The target is a response regulator receiver protein from Acidobacteriota.

Target sequence: MKRFRLLIVDDEPLIRAGIRDGLSGRDDIEVAGECGSVSEAVDLLRSDEVDLVLLDVELPDGKGFDVIRRVGTYRMPAVVFVTAYDKYAIQAFEVNAVDYLLKPFDQSRLLASLDRVRDRLAGAGESLARRLEALIQSRETQWPQTLVVRQGERYDLISVTSVDWIEAANNYAVLHCGTVDHVFGETLASLETRLDPAKFLRVHRSVIVNSARIVAVHTMIGGVYELELRGGTRVKTGRQYRDRIRKLLGA

Starting minibinder sequence: MEEVIEMIKNAKDKKELEKAEEKLYEILNEYIKNGGSMVDSEMMSSIILAKLKIEKKMEEILSR

All structures and binding outcomes here are computed predictions, not laboratory measurements.

What is the expected effect on binding of N29R and M38F in the starting binder? It probably improves. In the binder's loop, Phe38 keeps methionine's contacts, including backbone hydrogen bonds to the target's Asp99 and Tyr172, and also reaches Ala92, Ala97 and Val98. On binder helix 2, Arg29 adds a salt bridge to the target's Asp86. Fuller packing, charge pairing or both could be responsible. This mutant becomes the current lead.

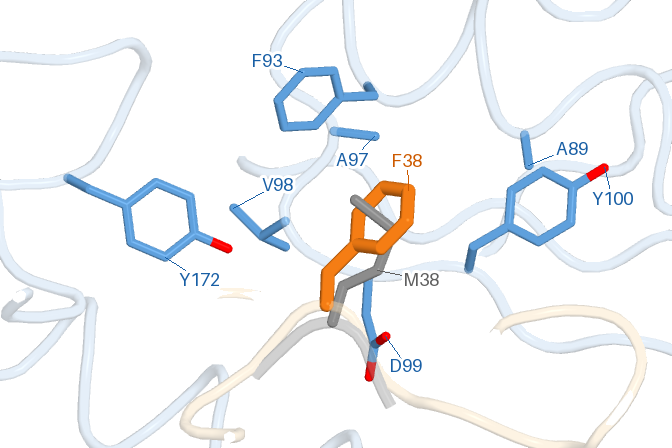
M38F near the target's Phe93, Val98 and Tyr100, with the old side chain gray, the new one orange and target residues blue. Only one of the repeated predictions is pictured each time, with dashes for its possible hydrogen bonds; the text follows the consensus of the predictions, so the two can differ.

Is predicted binding gained or reduced with E21Y and K56R? Neither; it stays about the same. Binder position 21, on helix 2, makes no steady contact with either side chain. On helix 3, Arg56 simply reproduces lysine's salt bridge to the target's Glu167. Neither change is kept.

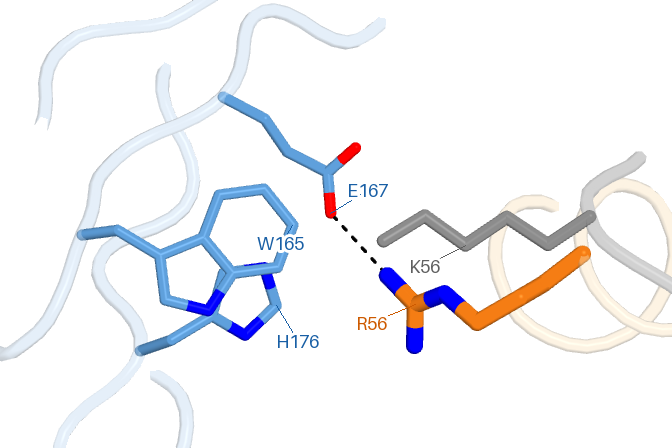
K56R beside the target's Trp165, Glu167 and His176.

Do Y25V, V39L and M43D raise, lower or preserve modelled binding? They raise it. The binder's longer Leu39 extends from the loop to the target's Asp99, Val117 and Arg120. Binder Val25 still touches the target's Ile90 but lacks tyrosine's hydrogen bond to Glu94, and position 43 has no steady contact before or after. Leucine's reach is the likeliest explanation, though it is not tested alone. All three changes join the current lead.

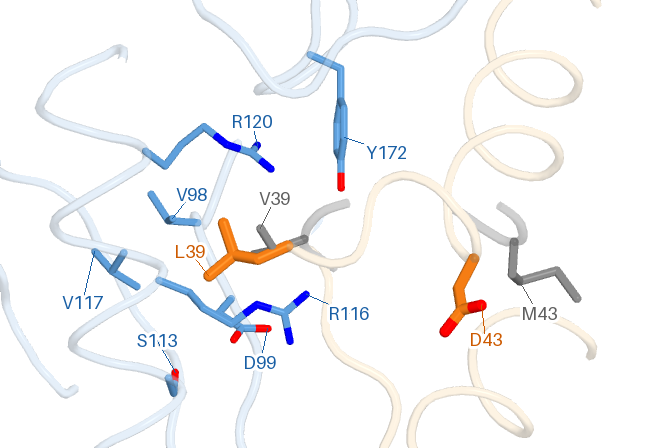
V39L and M43D with the target's Val98, Arg116, Val117 and Arg120.

Is the K33N and F38L mutant predicted to be better, worse or tied? Worse. The binder's Leu38 retains the backbone hydrogen bonds but no longer packs against the target's Ala92, Phe93 and Val98, suggesting that leucine underfills this hydrophobic site. On binder helix 2, Asn33 gains a hydrogen bond to the target's Asp86 and touches Leu102, yet the pair is dropped.

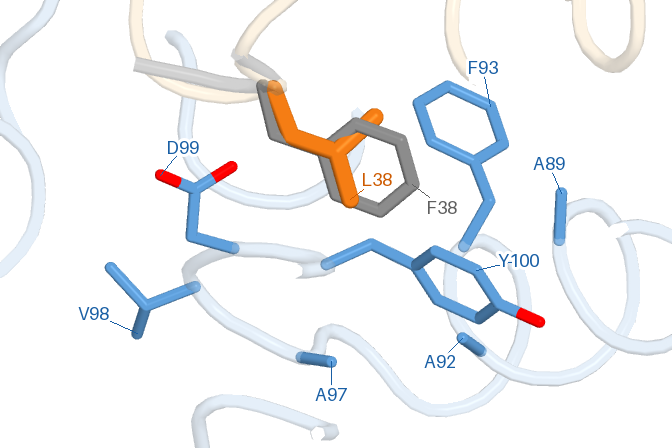
F38L among the target's Ala92, Phe93, Val98 and Tyr100.

What should we expect when F38L comes with K33M instead? Binding is predicted to diminish. The binder's Met33 rests against the target's Asp86 as lysine did, while Leu38 gives up the same packing as before. The shared loss points to the missing ring, although both mutants also remove a lysine near an acidic residue. The current lead stands.

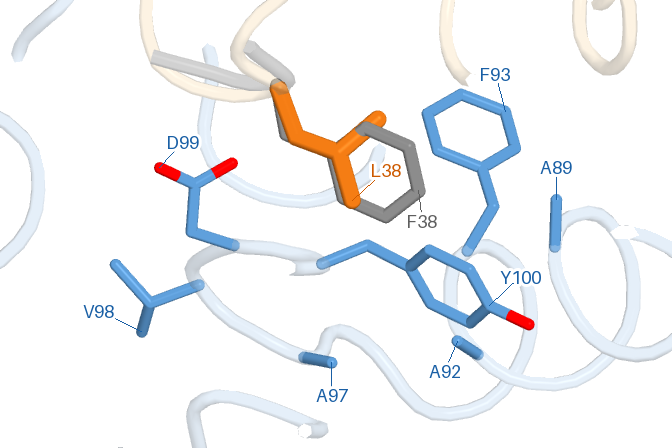
F38L in this mutant, with the target's Ala92, Phe93 and Val98.

Do L28K and I32L strengthen or reduce predicted binding? They reduce it sharply. In the current lead, these helix 2 positions cover the target's Ala89, Ile90, Tyr100 and Leu102. The mutant cannot be placed reliably on the target, so its contacts are unknown. Forcing a charged lysine onto a nonpolar patch is a plausible cause, but altered branching at 32 may also matter. Both changes are discarded.

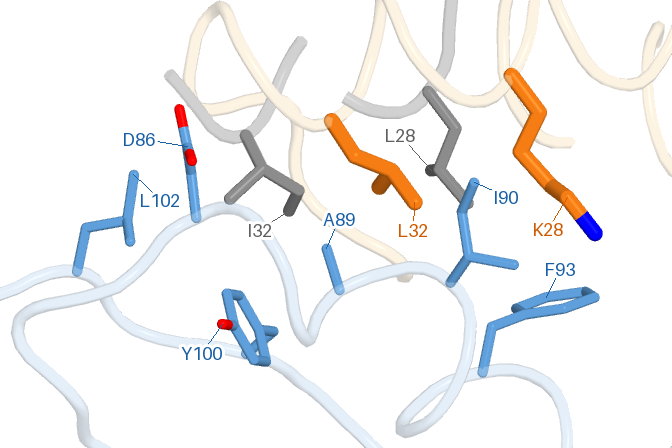
L28K and I32L with the target's Ala89, Ile90, Tyr100 and Leu102.

Do S45L and L52A raise, lower or preserve computed binding? They lower it. These helix 3 positions leave their target partners, Val183 for Ser45, and Glu167 and Val174 for Leu52. The new Leu45 meets the target's Leu132 and Leu135 instead, and Ala52 only grazes the target's Tyr155. Such different neighbours suggest a rearranged interface, and the mutant is set aside.

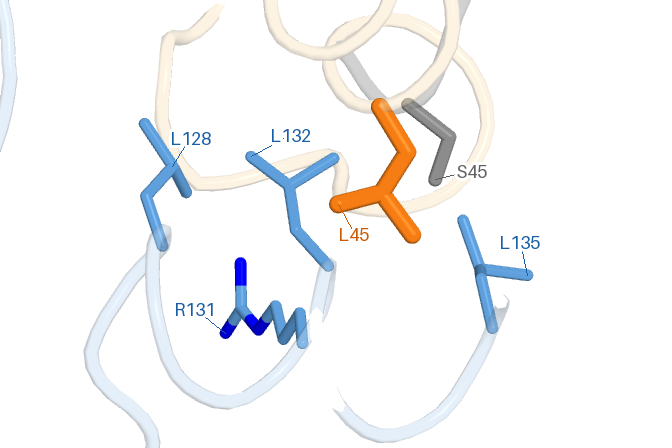
S45L near the target's Leu132 and Leu135, with the old binder laid onto the new pose.

Does V4I come out better, worse or tied in the prediction? About tied. Position 4 lies on binder helix 1, where neither valine nor isoleucine steadily touches the target. Valine stays.

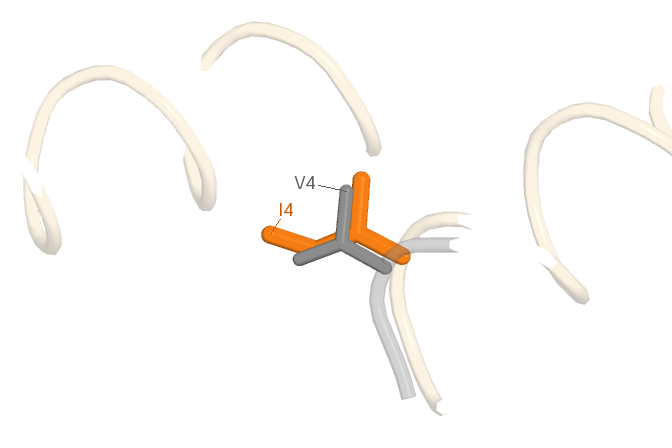
V4I, with no target residue close enough to draw.

How are L28F, R29N and L39E expected to affect binding? They probably diminish it. The binder's Phe28 adds contact with the target's Phe93, but Asn29 cannot form arginine's salt bridge to the target's Asp86. Of leucine's broad set of target contacts, Glu39 keeps only Arg116. These losses seem to outweigh anything the new ring offers, and none of the changes is kept.

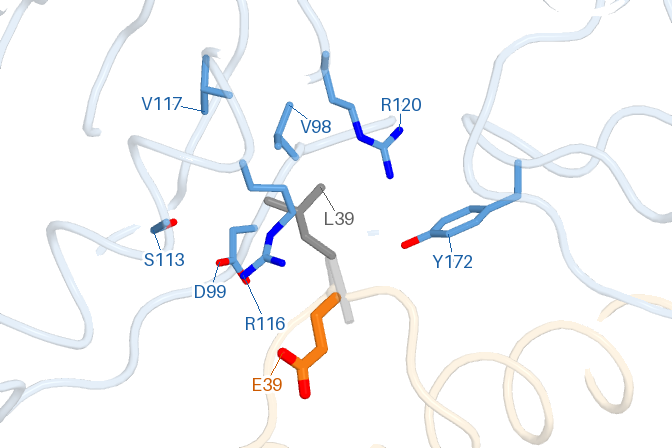
L39E facing the target's Val98, Arg116, Val117 and Arg120.

Is modelled binding gained or reduced with K51R? Neither, to any clear degree. On binder helix 3, arginine maintains the salt bridge to the target's Glu94 while its packing moves to Phe93. Either positive side chain appears to serve, and the current lead keeps lysine.

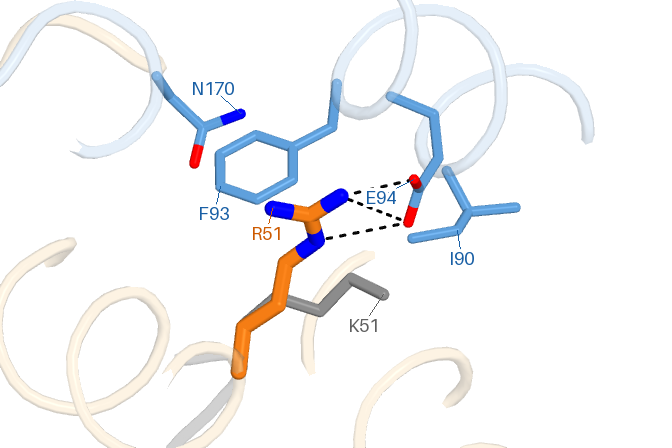
K51R beside the target's Phe93 and Glu94.

Are E21Y and I48V predicted to raise, lower or preserve binding? To raise it. The binder's Glu21 sat near the target's Glu94, a like charge; Tyr21 hydrogen-bonds to that residue and packs against the target's Ile90. On helix 3, Val48 keeps the target's Phe93 and Tyr172 and adds Val183. Earlier, E21Y made no steady contact, perhaps because the binder's Tyr25 then held those same partners. Neither change is isolated here, and both enter the current lead.

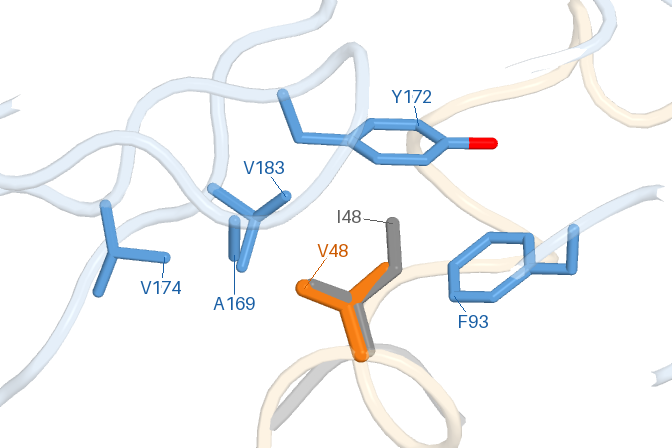
I48V with the target's Phe93, Tyr172 and Val183.

Is the computed verdict on F38M with S41H better, worse or a tie? Worse. At the start of binder helix 3, His41 gains contact with the target's Glu126 and a hydrogen bond to the Arg150 backbone. However, binder Met38 loses the target's Ala92 and Val98, and Val48 slips off the target's Phe93 and Val183. Poorer hydrophobic packing is the likely cost, and the mutant is dropped.

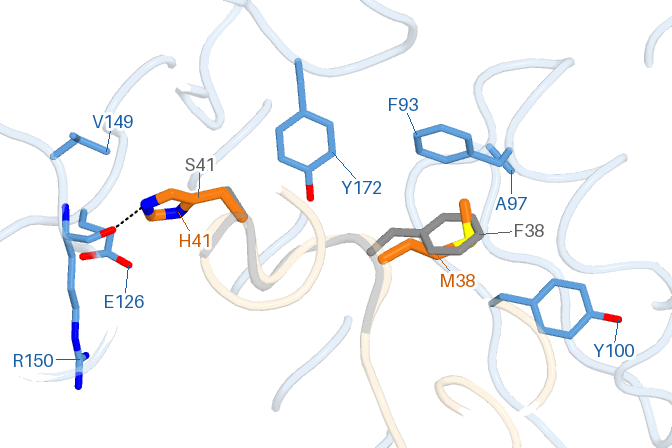
F38M and S41H with the target's Phe93, Tyr100, Glu126 and Arg150.

What is the expected outcome of D40Q and S45L? Probably diminished binding. Binder loop position 40 trades a salt bridge with the target's Arg116 for hydrogen bonds to the backbone of Arg150 and Gly185. Binder Leu45 touches the target's Tyr172 and Val183, while its neighbours Met44 and Val48 lose those respective contacts, possibly through crowding. The current lead is unchanged.

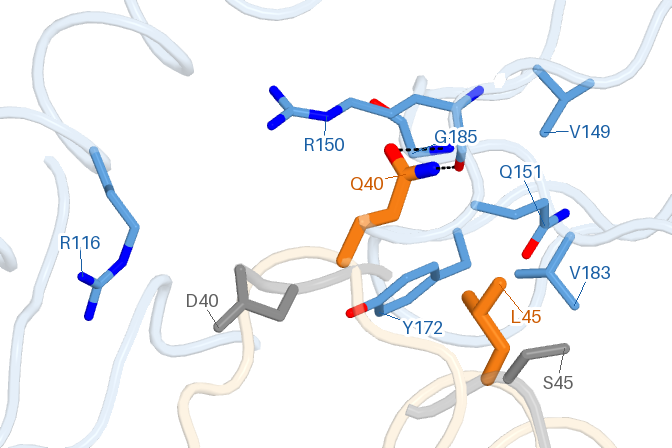
D40Q and S45L with the target's Arg116, Arg150, Tyr172 and Val183.

Is predicted binding gained or reduced with I47F? Gained. On binder helix 3, isoleucine made no steady contact, whereas Phe47 reaches the target's Phe93. This change is made alone, so the credit is its own, most likely for packing one aromatic ring against another. It joins the current lead.

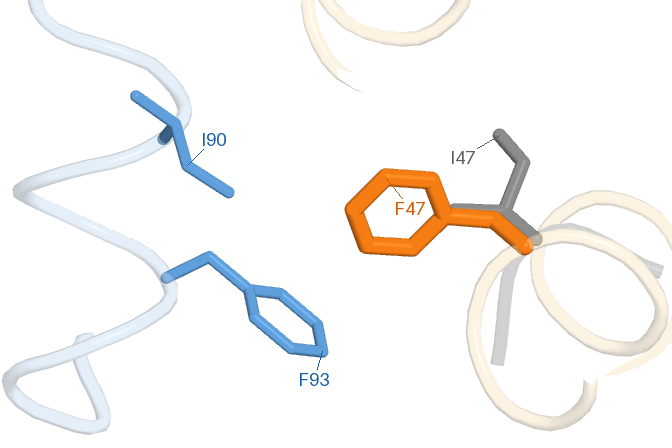
I47F near the target's Ile90 and Phe93.

Do R29D and L39E raise, lower or preserve expected binding? They lower it greatly. The binder's Asp29 loses the salt bridge and only brushes the target around Asp86, now a like charge. Binder Glu39 still touches the target's Asp99 and Arg116 and adds Val98, but loses Arg120 and the backbone hydrogen bond to Arg116. Helix 2 and the loop may be weakened together, and neither change is kept.

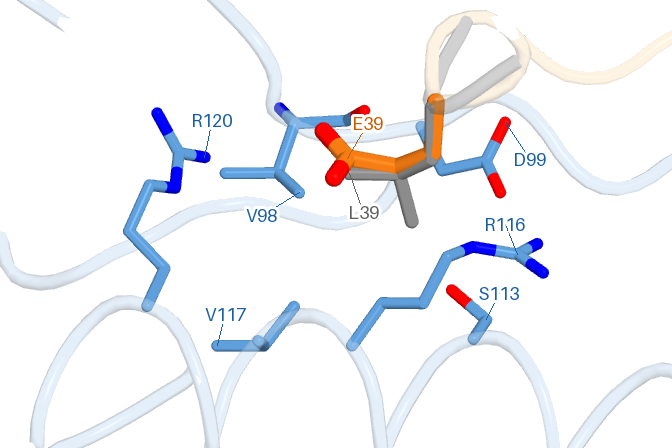
L39E with the target's Val98, Asp99, Arg116 and Arg120.

Is R29D with F38M modelled as better, worse or tied? Worse. The binder again gives up its salt bridge to the target's Asp86, and Met38 misses the target's Ala92, Val98 and Tyr100. New contacts elsewhere, such as binder Phe47 against the target's Ile90, apparently fail to compensate. The current lead holds.

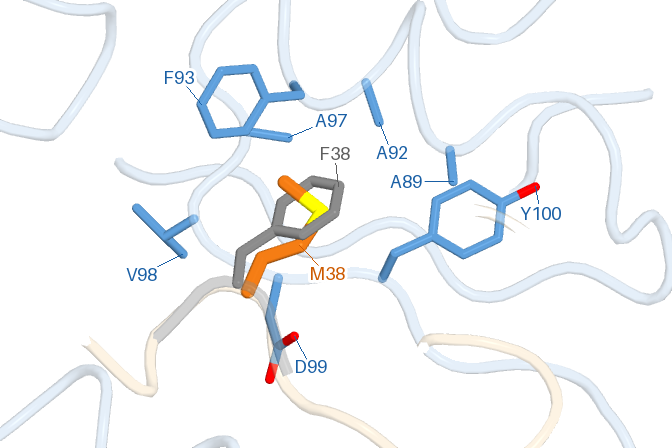
F38M among the target's Ala92, Phe93, Val98 and Tyr100.

What is predicted for L39D, S41H and V48I? Probably weaker binding. The binder's Asp39 forms a salt bridge with the target's Arg120 but stops packing against Asp99. Binder His41 hydrogen-bonds to the target's Arg150 backbone, while Ile48 keeps the target's Tyr172 and loses Phe93 and Val183. The added polar bonds do not seem to repay the lost packing, so the changes are dropped.

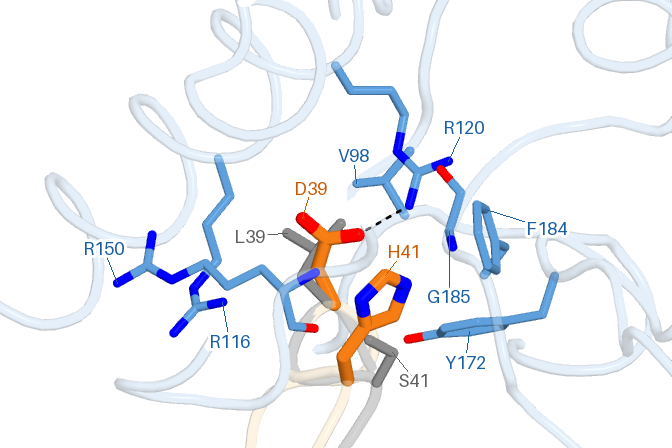
L39D and S41H with the target's Arg116, Arg120, Arg150 and Tyr172.

The best design overall carries E21Y, Y25V, N29R, M38F, V39L, M43D, I47F and I48V, and is predicted to bind far better than the starting binder, with a confidently modelled interface.

Final sequence: MEEVIEMIKNAKDKKELEKAYEKLVEILREYIKNGGSFLDSEDMSSFVLAKLKIEKKMEEILSR

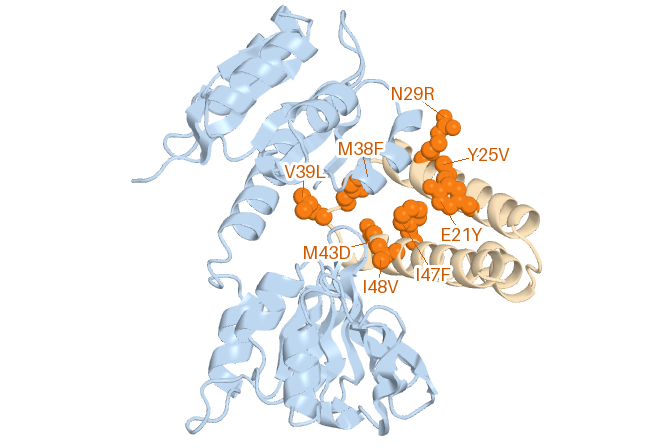
The final complex, with the target pale blue, the binder pale orange and the side chains that differ from the start as orange spheres.

Against this target, the predictions favor a hydrophobic center edged with complementary charges. In the binder's loop, they favor an aromatic Phe38 against the target's Ala92, Phe93, Val98 and Tyr100, and a nonpolar Leu39 along the target's Arg116 and Arg120. Binder Phe47 and a compact Val48 cover more of the target's Phe93, while binder Leu28 and Ile32 occupy the nearby nonpolar surface. At the edges, binder Arg29, Lys51 and Lys56 pair with the target's Asp86, Glu94 and Glu167 respectively, and an uncharged Tyr21 offers that Glu94 a hydrogen bond.

The predictions disfavor mutants with leucine or methionine at binder position 38, an acid at 29 or 39, lysine at 28, or leucine in place of the small Ser45. Those warnings all come from combined changes, but together they suggest preserving close packing and matched charges before seeking extra hydrogen bonds.